# Fitting a nanobody to a DUF7683 protein

The starting design was a 121-residue nanobody that sat across a loop-rich face of its target, a DUF7683 domain-containing protein from Streptomycetaceae. Nothing was measured at the bench: all structures and outcomes here were computed.

Target sequence, possibly a single domain: MSSEDLGAVWVLQGFSKVDDFLRTEFPIGREQIMQLREVITPDADDPWMFDGYDVPIELWPAVDAILQCGPPDPGLDYQTGCYAAD

Starting nanobody: QVQLVESGGGLVQAGGSLRLSCAASGRTSGIIMMGWFRQAPGKEREFVAVVLVRDGITDYAHSVKGRFTISRDNAKNTVYLQMNSLKPEDTAVYYCAVIQFLTRYEHSSYWGQGTQVTVSS

The two are predicted to dock like this:
């Protein structure tokens, strides 16, 4: 197992408003997370957004300009997320 | 699971330099990011500099960019902060921090005890 070679993978996650089940994931690149933190202000001790952050609908035009993720699904609540990956 | 020990703090005149060190020990597999934060009296802790362990990509707070340099020991889980052109505004307790993923989905942060940096005018 090469755990010391792990990188961070950021994603935009869409959760069903009905059952909170994860329905969609859209990749966020490293350069995009650096831009995104100027729109979605993370906690001061988490400038690289390793924690999850809500993406409110009023910010969507700016988020879409960075991510090219398309229009939001009104049935989903969106937040950022981060995983470890090889 | 990770222990962090900072060193290198002290008293220095404005315009001077200091080099901070932070050694990580314990279960260090899965560390993805190492960095430095600081907290001045009466203020919130603020980001200073970080490095992504895998790629070596660095990031700095605007207030220190061009004056501070973060680096890592090639063979060890040790991170350094070279602080040049120090200003009284840099006076703070400096904390080493790491982000470690224990599983694909779970991460934890670990913090050192802090080392005092005092910049006199």
């Amino acid at each position: 197992m090469s755990s010391e070679d792990l990188g961070a993978v950021w994603v935009l996650q869409g959760f069903s408003k009905v059952d909170d089940f994860l329905r969609t994931e859209f990749p966020i690149g490293r350069e995009q997370i650096m831009q995104l933190r100027e729109v979605i202000t993370p906690d001061a001790d988490d400038p690289w957004m390793f924690d999850g952050y809500d993406v409110p609908i009023e910010l969507w035009p700016a988020v879409d300009a960075i991510l090219q993720c398309g229009p939001p699904d009104p049935g989903l609540d969106y937040q950022t997320g981060c995983y470890a990956a090889d | 699971q990770v222990q962090l020990v900072e060193s290198g703090g002290g008293l220095v005149q404005a315009g001077g330099s200091l080099r901070l060190s932070c050694a990580a020990s314990g279960r260090t597999s899965g560390i993805i990011m190492m960095g430095w934060f600081r907290q001045a009296p009466g203020k919130e802790r603020e980001f200073v500099a970080v490095v992504l362990v895998r790629d070596g990509i660095t990031d700095y707070a605007h207030s220190v960019k061009g004056r501070f340099t973060i680096s890592r020991d090639n063979a060890k889980n040790t991170v350094y902060l070279q602080m040049n052109s120090l200003k009284p505004e840099d006076t703070a307790v400096y904390y080493c921090a790491v982000i470690q993923f224990l599983t694909r989905y779970e991460h934890s942060s670990y913090w050192g005890q802090g080392t005092q940096v005092t910049v006199s005018s």

Numbering runs sequentially along each chain, without an antibody scheme, and residues belong to the nanobody unless labelled as the target's.

The target's aromatic W48 and F50 lay at the heart of the site. CDR2 covered target W48 and formed salt bridges with target R30 and R37 on a helix. CDR3 covered target F50 and the target's C82–A84 strand. CDR1 reached both aromatics and target L6–A8, while framework residues F37, F47 and W111 rested on the target loop carrying D45 and P47.

## The strand edge and the aromatic centre

Step 1 made the replacement R104K in CDR3, and computed binding was essentially unaltered. Like arginine, lysine lay against target Y83 and made a backbone-to-backbone hydrogen bond with target A84, a bond that needs no particular side chain. The starting design remained the incumbent, the best design so far.

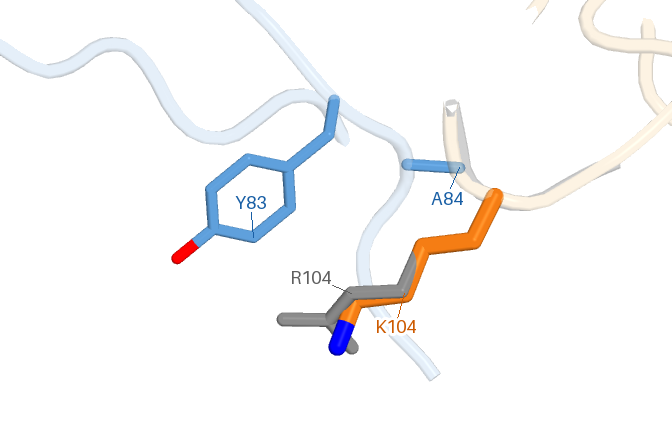
R104K beside target Y83 and A84, with the old side chain gray, the new one orange and target residues blue. Throughout, dashed lines are the polar contacts of just the one model drawn; the text follows the consensus of the predictions, so the two can differ.

Carrying M33R in CDR1, the step 2 binder was predicted to bind less well than the incumbent. Methionine had touched target W48 and F50, whereas arginine kept only the latter. The pose shifted, costing D59 its hydrogen bond to target W48 and H107 its packing against target F50 and D51. The long, charged side chain may have been hard to accommodate.

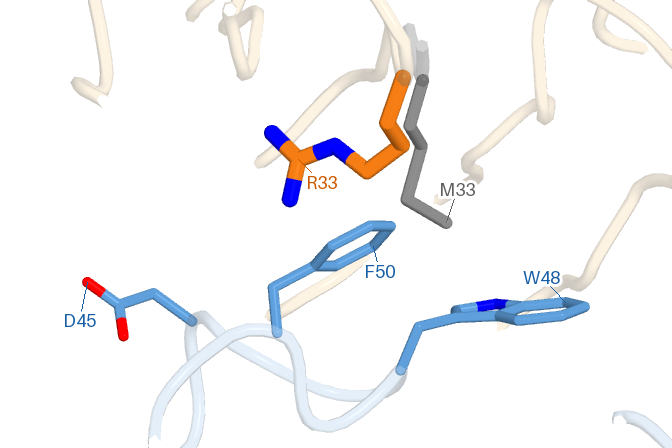
M33R with target D45, W48 and F50.

Next door, I32Y in step 3 was likely a setback. Isoleucine had nestled against target L6, G7 and A8, but the tyrosine variant could not be placed reliably. A large ring may not fit so close to the target's backbone.

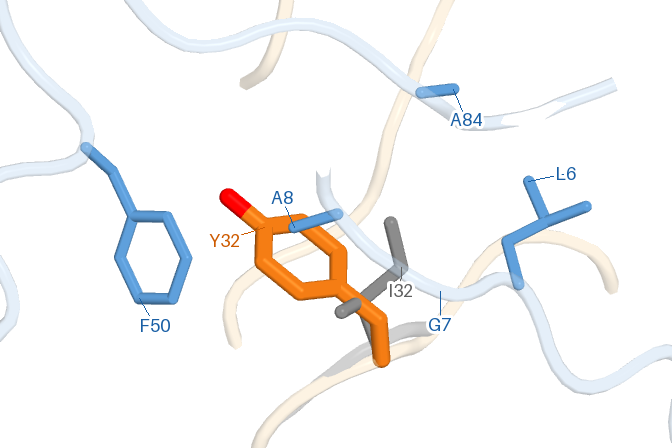
I32Y with target L6, G7, A8 and F50.

## Across the binding loops

Step 4 combined I32L, R54H, D59I and F101E across the CDRs, and computed binding was much weaker. The original residues had gripped the target's L6 loop, helix and C82–A84 strand. No dependable pose emerged, so the damage could not be traced to any one replacement.

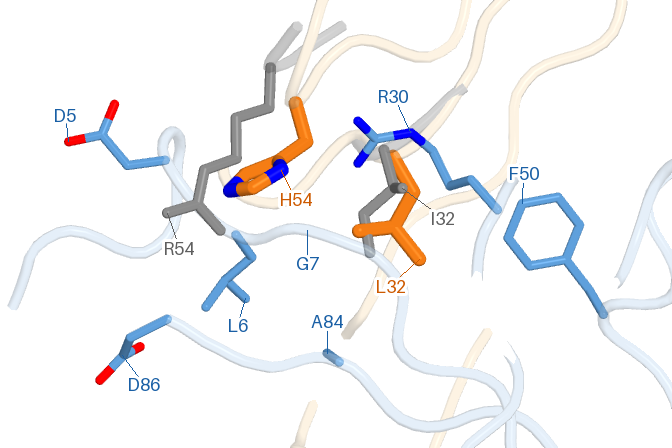
R54H and I32L, laid onto the earlier design's pose, near target D5, L6, G7 and D86.

With D59Y in CDR2, step 5 left the binder impaired in predicted binding. Aspartate had formed a salt bridge with target R37 and a hydrogen bond to target W48. Tyrosine lost both, instead lying against target R30 and W48 and hydrogen-bonding to target E31. L52 also slipped off target W48. A new salt bridge from R104 to target D86 apparently did not compensate.

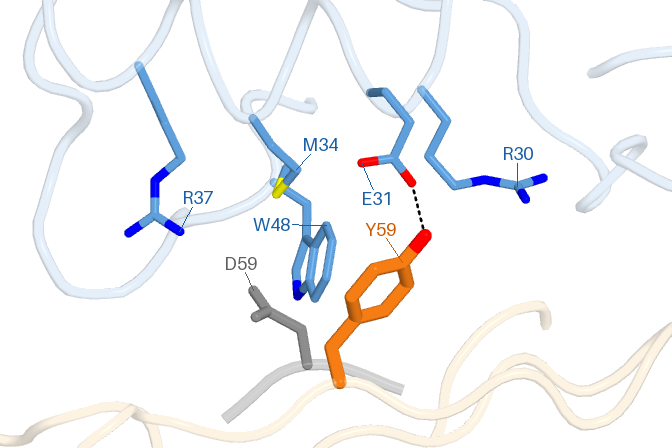
D59Y among target R30, E31, R37 and W48.

Step 6 paired F101L with H107Y in CDR3 and was likely a major setback. F101 had spanned target F50 and the neighbouring strand, while H107 had engaged target F50 and D51. The variant found no convincing position, and this step alone could not separate the replacements.

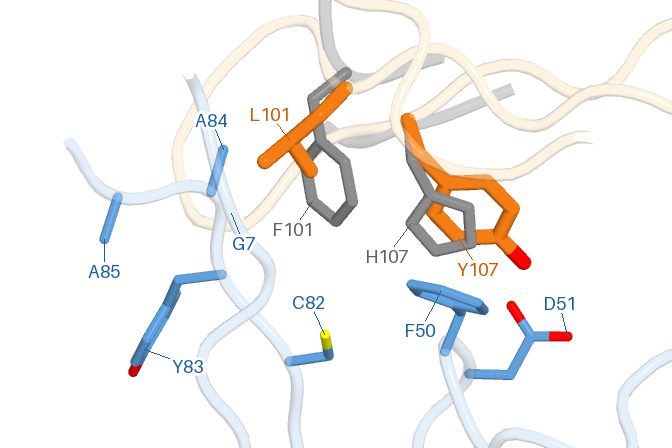
F101L and H107Y, laid onto the earlier design's pose, near target F50, D51 and Y83.

For I32V in step 7, the calculation gave tighter binding. Valine, one carbon shorter, kept target L6 and traded target G7 and A8 for target F50. Elsewhere, M33 let go of target W48 and R54 of target D5. Given the tyrosine result, this spot seemed to suit a compact hydrophobic residue. The I32V design became the incumbent.

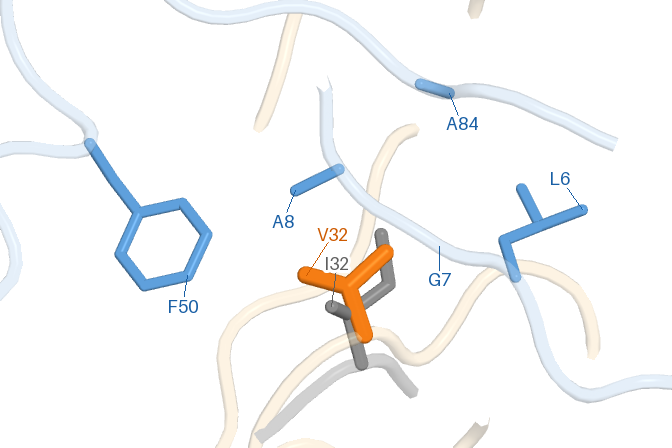
I32V with target L6, G7, A8 and F50.

## CDR2 and its surroundings

Carrying M33Y, V53I, R54E and D55Q, the step 8 binder was expected to bind far less well. Y33 reached target W10 and W48 as well as F50, but CDR2 gave up ground. I53 left target D5, E54 lost the hydrogen bonds to the backbone of target A85 and D86 while gaining one to target G7, and neutral Q55 lost the salt bridge with target R30. Those losses may have outweighed the added aromatic contact.

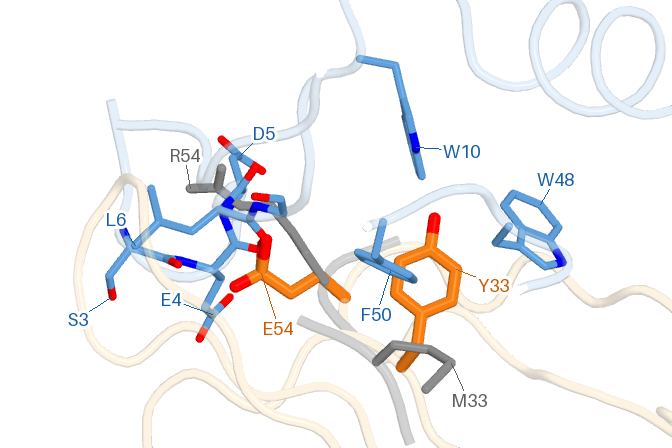
R54E and M33Y with target L6, G7, W10, W48 and F50.

D59N, in step 9, was likely a change for the worse. Asparagine has nearly aspartate's shape but no charge. The salt bridge with target R37 became an ordinary hydrogen bond, and the hydrogen bond to target W48 disappeared, suggesting that the carboxylate itself mattered.

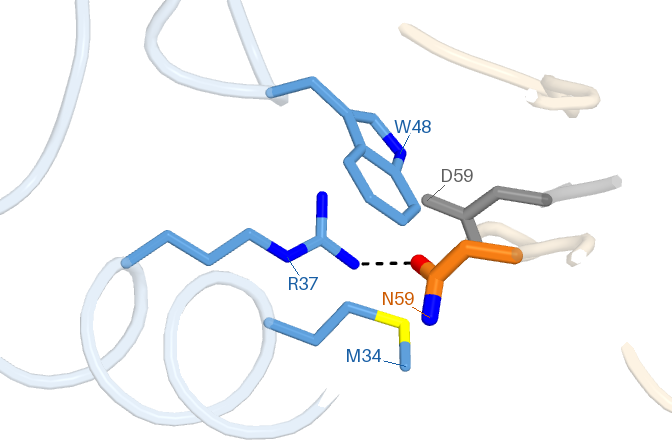
D59N with target M34, R37 and W48.

Step 10 introduced I57L, R104P, Y105F and H107R, and modelled binding weakened. L57 still touched target R30, P104 kept the backbone bond with target A84, and F105 stayed on target Y83. R107 even added a salt bridge with target D51. The contacts did not explain the decline.

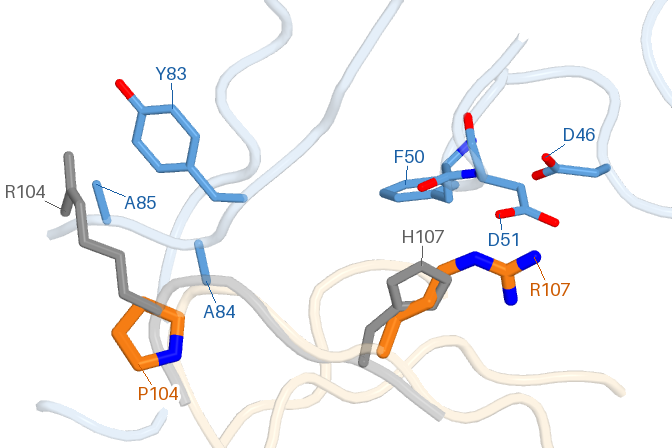
H107R and R104P with target F50, D51, Y83 and A84.

With V50L and D59I in CDR2, the step 11 binder fell behind the incumbent in predicted binding. Both new side chains touched target W48, but isoleucine could neither hydrogen-bond to it nor pair with target R37. F101 also lost contact with target F50. This fitted a preference for aspartate at 59, though V50L may have contributed.

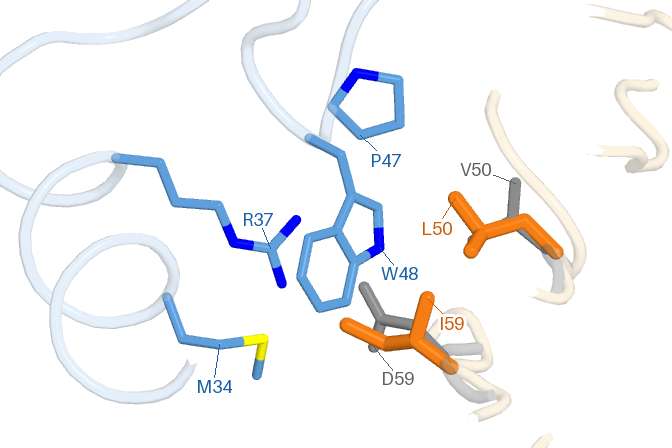
D59I and V50L with target M34, R37, P47 and W48.

## The loops around the rim

Step 12, T28N with H107Y, was likely a wash. CDR1 position 28 only grazed target E4 before and after. Tyrosine reproduced histidine's packing against target F50 and D51 and its hydrogen bond to the latter, as another polar ring plausibly could. Neither replacement was kept.

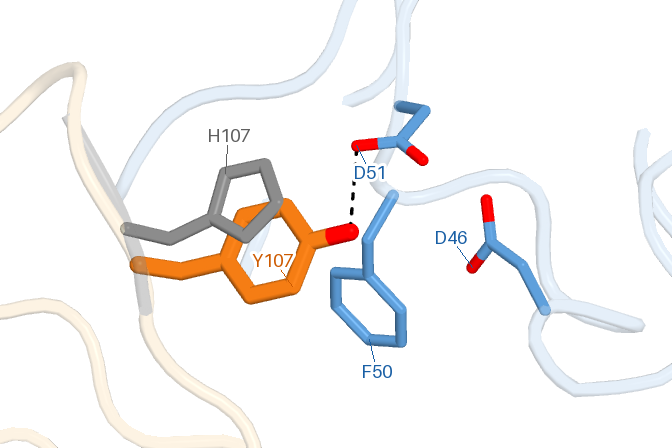
H107Y with target D46, F50 and D51.

Computed binding tightened with R54A and S109T in step 13. Arginine had lain along target L6, G7 and D86 and hydrogen-bonded to the target's C-terminal backbone, whereas alanine only brushed target D5–G7. CDR3 position 109 made no lasting contact in either form, and V50 lost target W48. The contacts offered no clear reason for the gain, and neither replacement was tested alone. Both joined I32V in the incumbent.

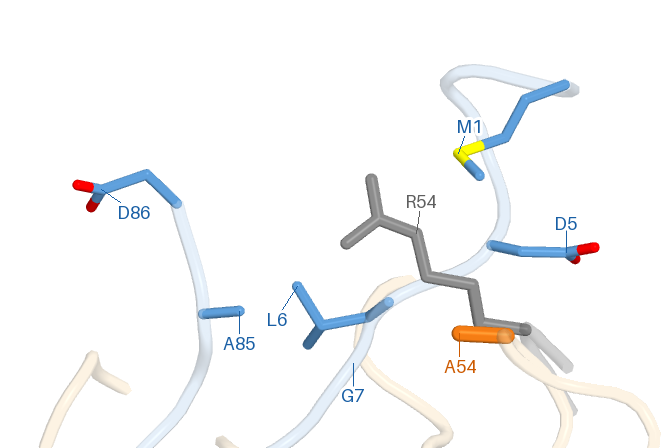
R54A with target D5, L6, G7, A85 and D86.

## Around the target's F50 and W48

Carrying M33E, the step 14 binder was severely impaired in predicted binding. Glutamate still touched target F50, but I57 lost target R30, D59 lost its hydrogen bond to target W48, and H107 no longer packed against target D51. In this design, a charge beside the aromatic patch may have unsettled the wider interface.

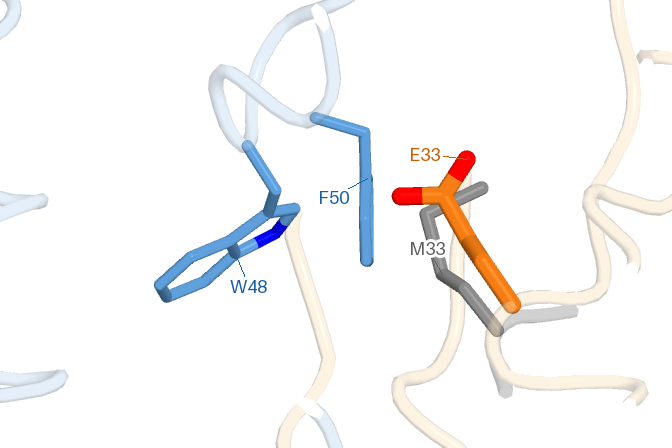
M33E with target W48 and F50.

Step 15 brought I31L, L52G, F101Y and Y105Q, likely a large setback. Position 31 stayed marginal, and Y101 kept phenylalanine's contacts while adding a hydrogen bond to the backbone of target C82. However, G52 and Q105 scarcely reached target W48 and Y83, respectively, where their predecessors had packed. Uncovering those rings was a plausible cost, though no replacement was isolated.

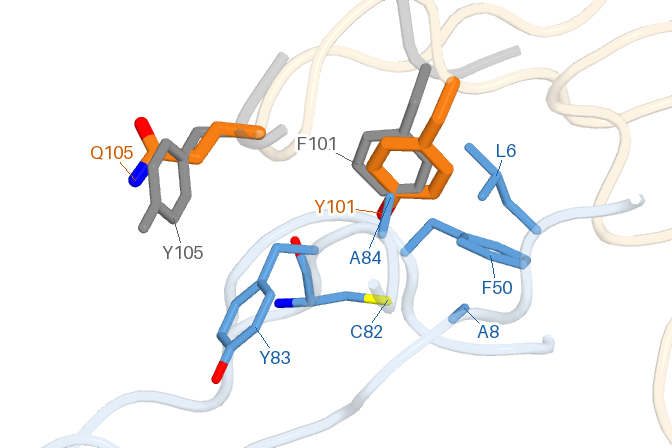
F101Y and Y105Q with target F50, C82, Y83 and A84.

For F101L alone, step 16 gave much weaker computed binding. Phenylalanine had bridged target F50, C82, Y83 and A84, and with leucine there was no trustworthy pose. Hydrophobicity without a broad, flat ring was apparently insufficient. Since H107Y was tolerated in step 12, F101L probably accounted for step 6 too.

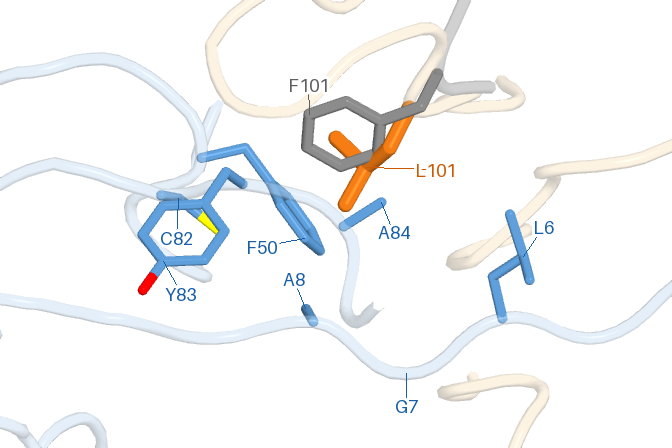
F101L with target F50, C82, Y83 and A84.

With H107R, the step 17 binder was about level with the incumbent in predicted binding. Arginine kept histidine's partners, forming a salt bridge with target D51 and a hydrogen bond to the backbone of target F50. Meanwhile, R72 lost a salt bridge with target D5, perhaps offsetting the gain. Histidine stayed.

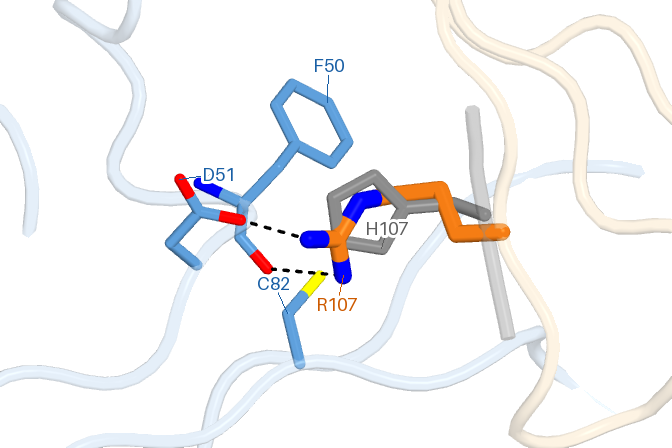
H107R with target F50, D51 and C82.

Step 18 combined M33E, I57F, T58L and S108K and was likely an improvement. Where I57 had touched only target R30, phenylalanine stretched across target R30, M34 and W48. E33 stayed on target F50, and positions 58 and 108 made no persistent contact before or after. The broader packing of F57 was a tempting but unisolated explanation. All four were kept, including M33E, which had fared so badly alone: its effect was apparently offset or altered by its companions.

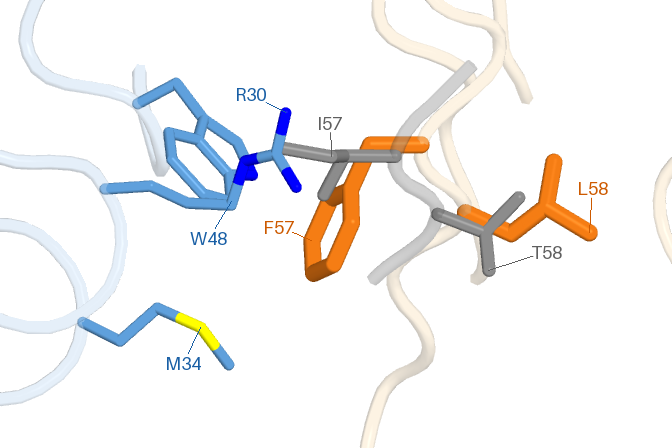
I57F and T58L with target R30, M34 and W48.

## The whole interface

The step 18 design was the best overall, carrying I32V, M33E, R54A, I57F, T58L, S108K and S109T. It was predicted to bind far better than the start, with a confidently modelled interface.

Final nanobody: QVQLVESGGGLVQAGGSLRLSCAASGRTSGIVEMGWFRQAPGKEREFVAVVLVADGFLDYAHSVKGRFTISRDNAKNTVYLQMNSLKPEDTAVYYCAVIQFLTRYEHKTYWGQGTQVTVSS

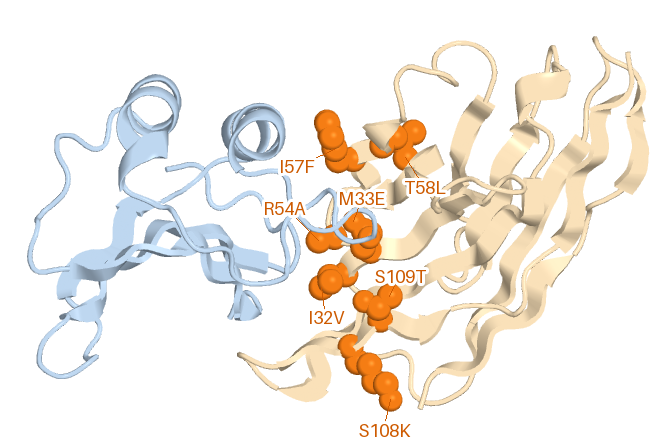
The final complex, with the target pale blue, the binder pale orange and side chains that differ from the start as orange spheres.

The predictions favored a binder that covered target W48 and F50 with hydrophobic side chains and placed polar anchors nearby. The clearest preferences were phenylalanine at 101, spanning target F50 and the strand, and aspartate at 59, linking target R37 and W48. Compact valine suited position 32. Phenylalanine at 57 and alanine at 54 were favored too, though only tested alongside other replacements.

The best design also retained L52 on target W48, D55 paired with target R30, I99 on target F50, Y105 on target Y83 and the framework aromatics on target D45 and P47. Position 104 accepted lysine, and 107 accepted tyrosine or arginine, both able to bond with target D51. The predictions argued against a bulky ring at 32, removing the charge at 59, losing the ring at 101, or introducing a charge at 33 as a lone replacement.